# Tuning a minibinder against a serine acetyltransferase

Target, serine acetyltransferase from Candidatus Fimimorpha faecalis: MQHSVTIGKLDTHDAPVIEENVFIGARAVILGNITIGKNSKIGAGAVVLTDVPPNCTAVGVPAKIIKRED

Starting design, an 85-residue minibinder: SRRVRRAFAARFVEIVQNDPEFSEWFREAAESDEADDGRIRIAVFRIGSLTVLSGINSERDTELMTRLARRIADELGLRLTVEVN

Co-folded model of the target and the binder:
């Protein structure tokens, strides 16, 4: 089952920017002042410390960025 | 706030990797389909000027994540606020 979360713009200083069709798994953690590109997936339990380009998956602690195959 | 972000991140990763209470919890999420009841909610943690987002699937997730964030905020001498949407 594909699970996606769309989050509106956060109007805060030093907040993460979450673009369209981003999936955020349970217990994923995203630190501010980074951008999560559209169609990307943040794996369950991932701790994201850097920008995530569009169409990528971030997994692990600290997260590693992997290009999505589709 | 860059210094705060760096300190928070380093401590967060260290605790998750080394403290059994939290490391097992994060490992459990990676090995299960915690999304089986349908909806991941977003918790917003503010530590000083730093904003951190976390995906949560249960009140247990909220409790544990808040406890972890509180611990680090106390170590850094910063205020913590938590909002679940």
């Amino acid at each position: 089952m594909q699970h996606s979360v769309t989050i509106g713009k956060l109007d805060t200083h030093d907040a993460p920017v979450i673009e369209e069709n981003v999936f955020i798994g349970a217990r994923a953690v995203i630190l501010g002042n980074i951008t999560i590109g559209k169609n990307s997936k943040i794996g369950a339990g991932a701790v994201v410390l850097t920008d995530v380009p569009p169409n990528c998956t971030a997994v692990g602690v600290p997260a590693k960025i992997i290009k999505r195959e589709d | 706030s860059r210094r705060v972000r760096r300190a928070f991140a380093a401590r967060f990763v260290e605790i998750v990797q080394n403290d059994p209470e939290f490391s097992e919890w994060f490992r459990e999420a990676a090995e299960s389909d915690e999304a089986d009841d349908g909806r991941i909610r977003i918790a917003v943690f503010r530590i000083g000027s730093l904003t951190v987002l976390s995906g949560i699937n249960s009140e247990r997730d909220t409790e544990l994540m808040t406890r972890l964030a509180r611990r680090i905020a106390d170590e850094l001498g910063l205020r913590l606020t938590v909002e679940v949407n």

The site centered on a target strand running from R27 to L31. The binder's second strand lay alongside it, with T51, L53 and G55 forming backbone hydrogen bonds to the strand and nearby loops. Binder helices 1 and 2 covered a hydrophobic surface that included target V29, V47, L49 and V61. Target R27 sat among the binder's acidic E28, E34 and D61.

All structures and binding effects described here came from a model that predicts structure, and none was measured in a laboratory. Each candidate was compared with the working design, the best sequence up to that point.

## 1. D61->E

The mutation D61->E, in binder helix 3, weakened predicted binding. Aspartate had rested against target R27 and formed a salt bridge with it, and glutamate did both as well. Elsewhere, binder R5 lost contact with target L31, and binder I42 with target I24. The extra methylene may have required a small rearrangement of the interface to keep the charges paired.

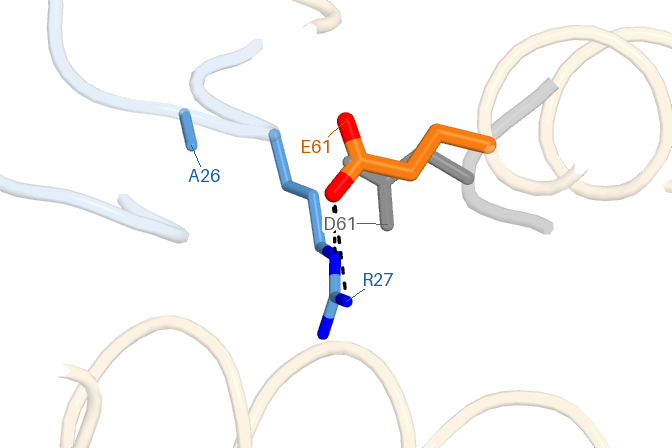
D61->E beside target A26 and R27, with the old side chain in gray, the new one in orange and target residues in blue. Dashes in these pictures mark polar contacts in a single prediction; the description keeps to bonds found in a majority of the models.

## 2. M65->F

Predicted affinity fell with M65->F, also in helix 3. Both side chains lay against target V29. Binder I42 gained contact with target V5, while binder R5 parted from target L31. A rigid ring probably adapted to this space less readily than flexible methionine, although both are hydrophobic.

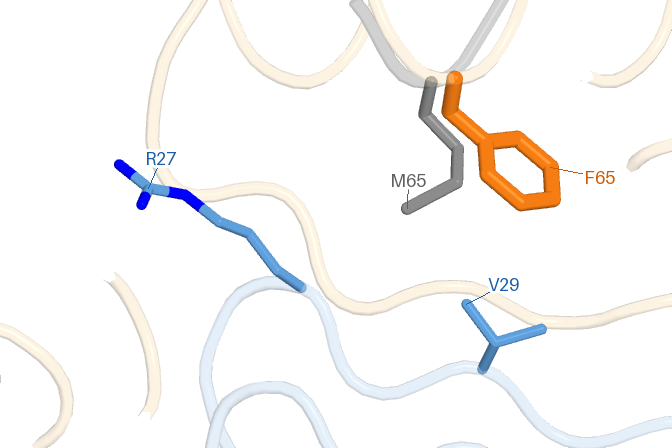
M65->F with target R27 and V29.

## 3. G38->S

The loop mutation G38->S left predicted binding about the same. Glycine had made no lasting contact, whereas serine formed a backbone hydrogen bond to target H3, and binder I40 gained contact with target G25. These additions brought no clear benefit, and the starting sequence remained the working design.

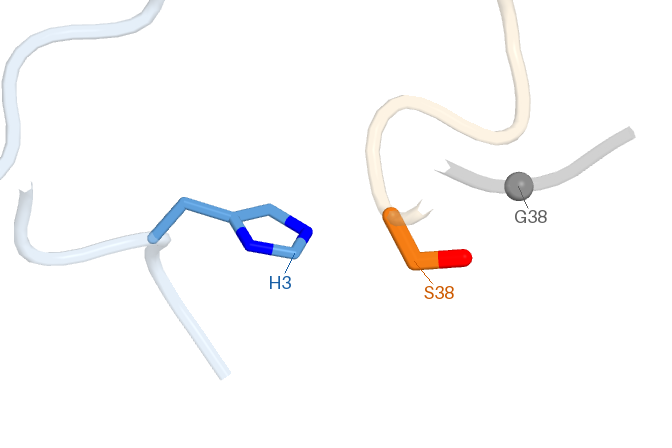
G38->S near target H3.

## 4. I40->V

In the same loop, I40->V made little difference to the calculation. Isoleucine had touched target H3 and A26, with a backbone hydrogen bond to H3. The smaller valine gave up H3 and settled against target G25 and A26, suggesting that the H3 interaction was dispensable.

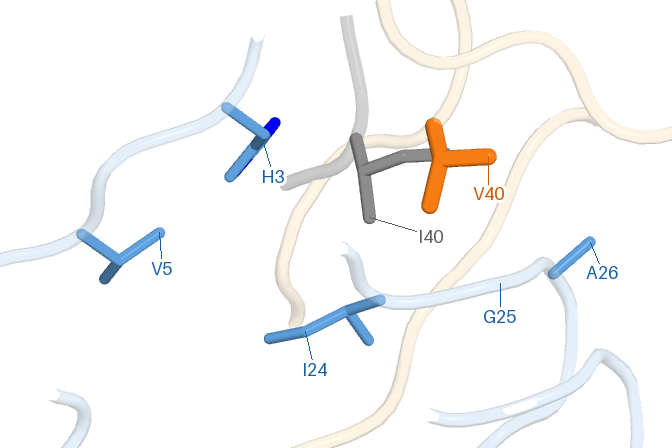
I40->V among target H3, V5, I24, G25 and A26.

## 5. S54->N

Predicted affinity held steady with S54->N in binder strand 2. Serine had formed a hydrogen bond to the backbone of target A28, and asparagine preserved it. Either small polar side chain appeared able to fill this role.

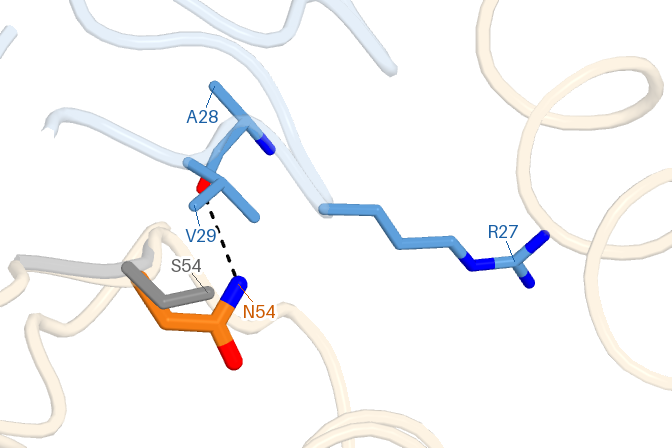
S54->N alongside target R27, A28 and V29.

## 6. A29->W

The candidate carrying A29->W in helix 2 underperformed in silico. Alanine had sat against target R27, but tryptophan lay against target A44 and G45 instead, and binder V16 lost contact with target V61. The indole was probably too bulky to fit without disturbing its neighbors.

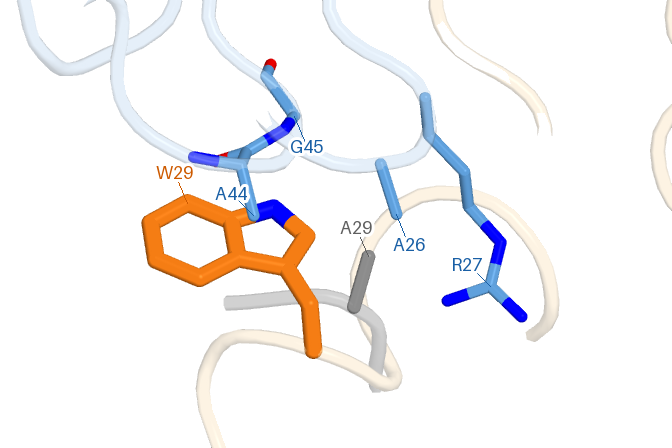
A29->W with target A26, R27, A44 and G45.

## 7. A30->E

One position along helix 2, A30->E was neither favored nor disfavored by the calculation. Alanine had only grazed target A44, and glutamate made similarly faint contact with target A44 and G60. The position seemed peripheral enough to accept a longer, charged side chain.

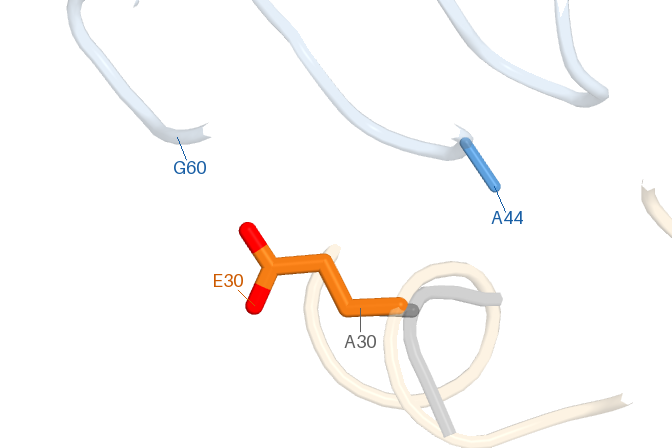
A30->E near target A44 and G60.

## 8. R39->M

With the loop mutation R39->M, predicted binding was essentially unchanged. Neither residue engaged the target consistently, which probably explained why exchanging a positive charge for a nonpolar chain mattered so little.

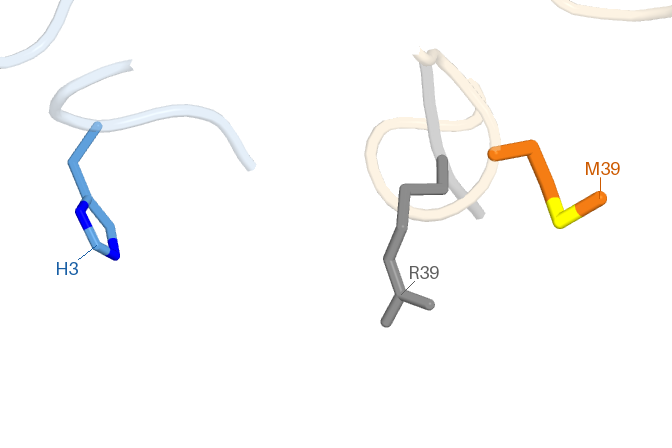
R39->M shown with target H3.

## 9. L50->K

The strand 2 mutation L50->K was disfavored by the calculation. Leucine had brushed target D14 and G32, and lysine only brushed D14, forming no salt bridge despite the opposite charges.

The larger changes came in helix 1. Binder R5 lost its contact with target L31 and its hydrogen bonds to the backbone of target G32 and L49. Binder F12 now reached target L31, and binder V13 reached target L49 and P62. The helix appeared to have shifted, with the new hydrophobic contacts failing to repay the losses.

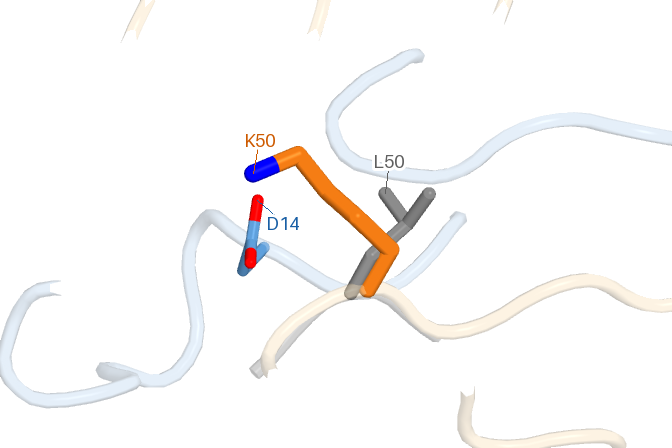
L50->K near target D14, with the old binder superimposed on the new pose.

## 10. E28->Y

E28->Y in helix 2 had no appreciable effect on predicted affinity. Glutamate had formed a salt bridge with target R27, while tyrosine found no stable partner, and binder F26 also lost contact with target V29. The other acidic binder residues around R27 may have made this salt bridge expendable.

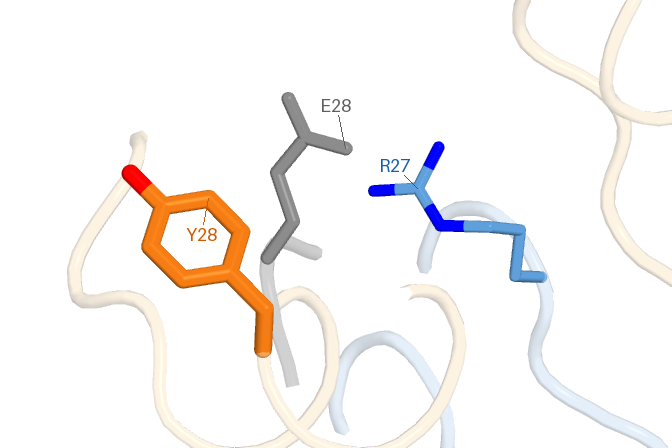
E28->Y beside target R27.

## 11. R60->Q

The helix 3 mutation R60->Q performed about as well in silico as the working design. Arginine had placed a positive charge close to target R27, and neutral glutamine made no persistent target contact. Removing a likely repulsion was not sufficient on its own, and the starting sequence was still retained.

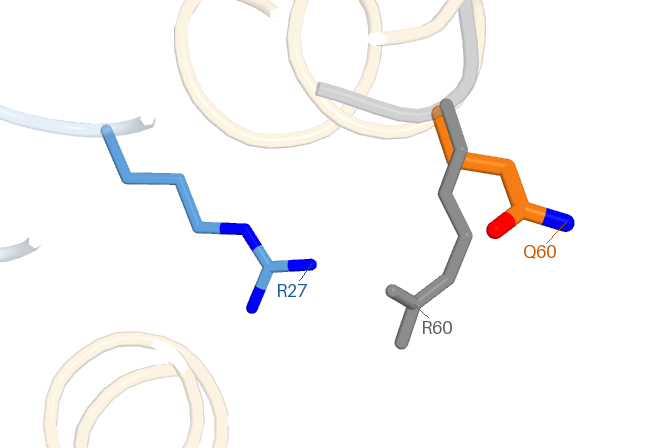
R60->Q near target R27.

## 12. W25->F

The candidate with W25->F in helix 2 was predicted to bind better. Like tryptophan, phenylalanine lay against target R27 and made a backbone hydrogen bond to it. Aromatic rings suit arginine because they offer a flat face to its aliphatic chain and charged tip.

The new contacts arose elsewhere: binder D36 met target F23, and binder S49 formed a hydrogen bond with target D14. The smaller ring may have let the binder settle more favorably, although its own contacts did not show why. F25 was carried forward into the working design.

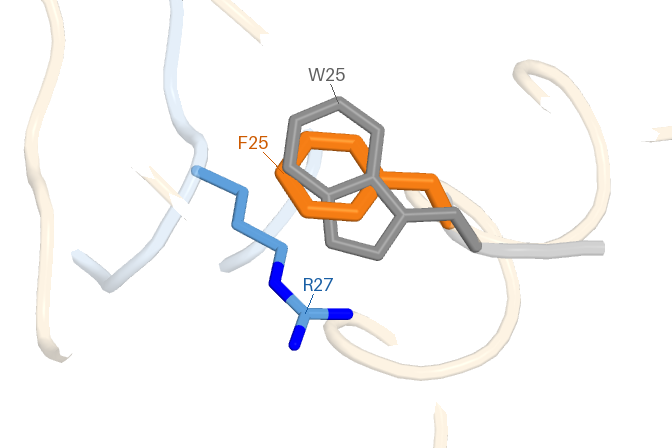
W25->F against target R27.

## 13. D61->E

On the F25 background, D61->E made predicted binding much weaker. Glutamate again kept the contact and salt bridge with target R27, but this time binder E28 lost its own salt bridge to that arginine. That loss alone was an unlikely explanation, since E28->Y had been tolerated earlier. The longer acid more plausibly disturbed the overall fit around R27.

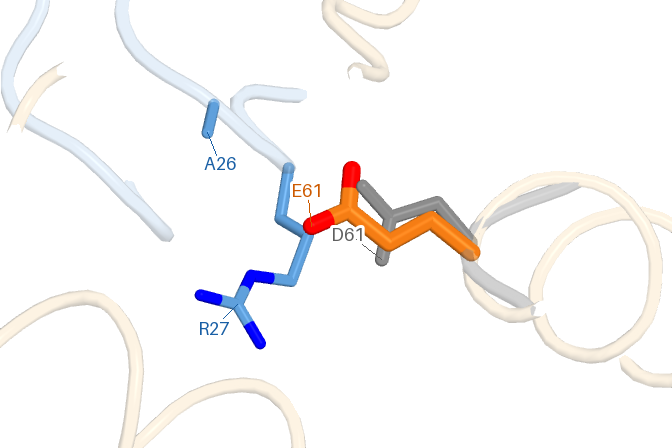
D61->E with target A26 and R27.

## 14. R60->Y

Predicted affinity rose with R60->Y in helix 3. Tyrosine removed the positive charge near target R27 and made only glancing contact with it, while binder D36 lost contact with target F23.

Glutamine had removed the same charge without benefit, so charge relief was probably not the whole reason. The aromatic ring may have been a better neighbor for R27, but the contact was too slight to establish this, and glutamine had been tested before F25 was present. Y60 joined F25 in the working design.

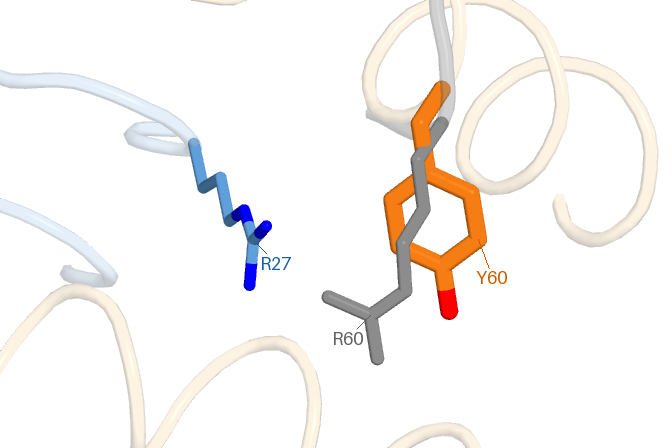
R60->Y beside target R27.

## 15. A29->Q

With A29->Q in helix 2, the design was predicted to bind worse. In the working design, alanine touched both target R27 and A44. Glutamine kept only R27, and the salt bridge from binder E28 to R27 disappeared. Together with the tryptophan result, this suggested that the position had little room for a larger side chain, whether polar or aromatic.

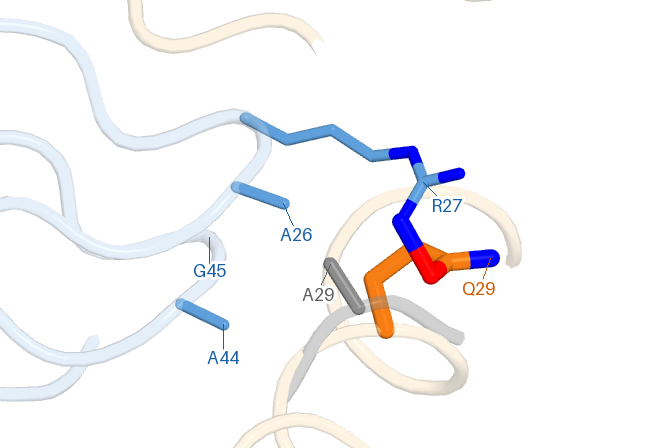
A29->Q among target A26, R27, A44 and G45.

## 16. D61->V

D61->V in helix 3 underperformed the working design in silico. Valine still rested against target R27 but could not form a salt bridge. New contacts from binder L53 to target L10 and from binder N57 to target A26 apparently did not make up for the missing charge pair.

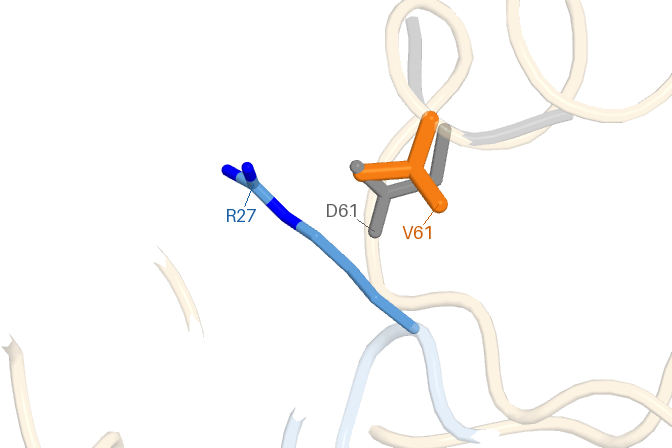
D61->V against target R27.

## 17. D61->E

Predicted affinity fell sharply when D61->E was made with both F25 and Y60 present. The contact and salt bridge with target R27 survived, but binder M65 no longer touched that arginine. Glutamate had thus been disfavored in every background, with different contacts lost each time. The position seemed to need the short reach of aspartate as well as its charge.

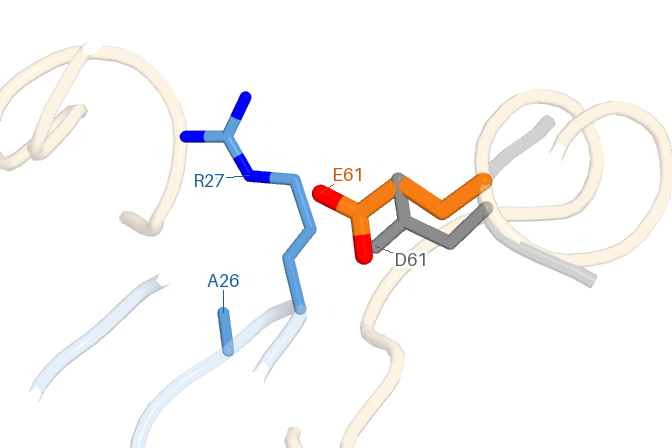
D61->E next to target A26 and R27.

## The final design and what the target wants

The best design carried W25->F and R60->Y: SRRVRRAFAARFVEIVQNDPEFSEFFREAAESDEADDGRIRIAVFRIGSLTVLSGINSEYDTELMTRLARRIADELGLRLTVEVN

It was predicted to bind far better than the starting design, and its interface was modelled with confidence.

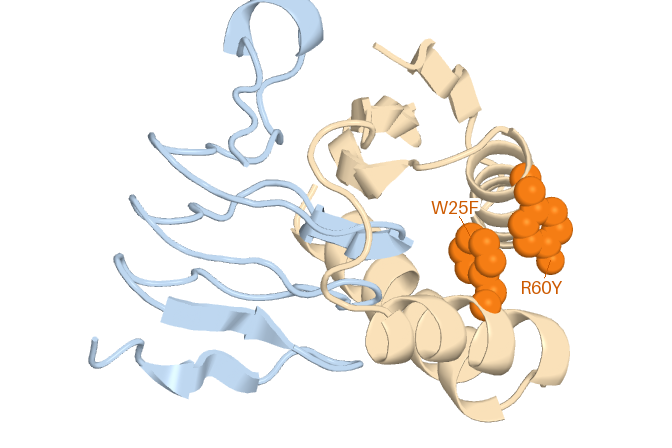
The final complex, with the target in pale blue, the binder in pale orange and the side chains from W25->F and R60->Y as orange spheres.

The predictions favored a binder that paired with the target's strand and covered the hydrophobic surface beside it. Binder T51, L53 and G55 supplied the backbone pairing, and either serine or asparagine at binder position 54 bonded to the backbone of target A28. Binder F8 and V52 covered target L31, binder F12 and F26 covered target V29 and V47, and binder V16 met target V61. Binder R5 and Q17 added hydrogen bonds to the target backbone. Most of these positions were never mutated, so their importance was inferred from contacts alone.

The clearest preferences surrounded target R27. There the calculation favored a binder with phenylalanine over tryptophan at 25, a small alanine at 29, tyrosine over arginine at 60, a short, acidic aspartate at 61 and flexible methionine at 65. It tolerated the substitutions tried at binder positions 28, 30, 38, 39 and 40. It disfavored larger residues at 29, lysine at 50, phenylalanine at 65, and either lengthening or removing the acid at 61.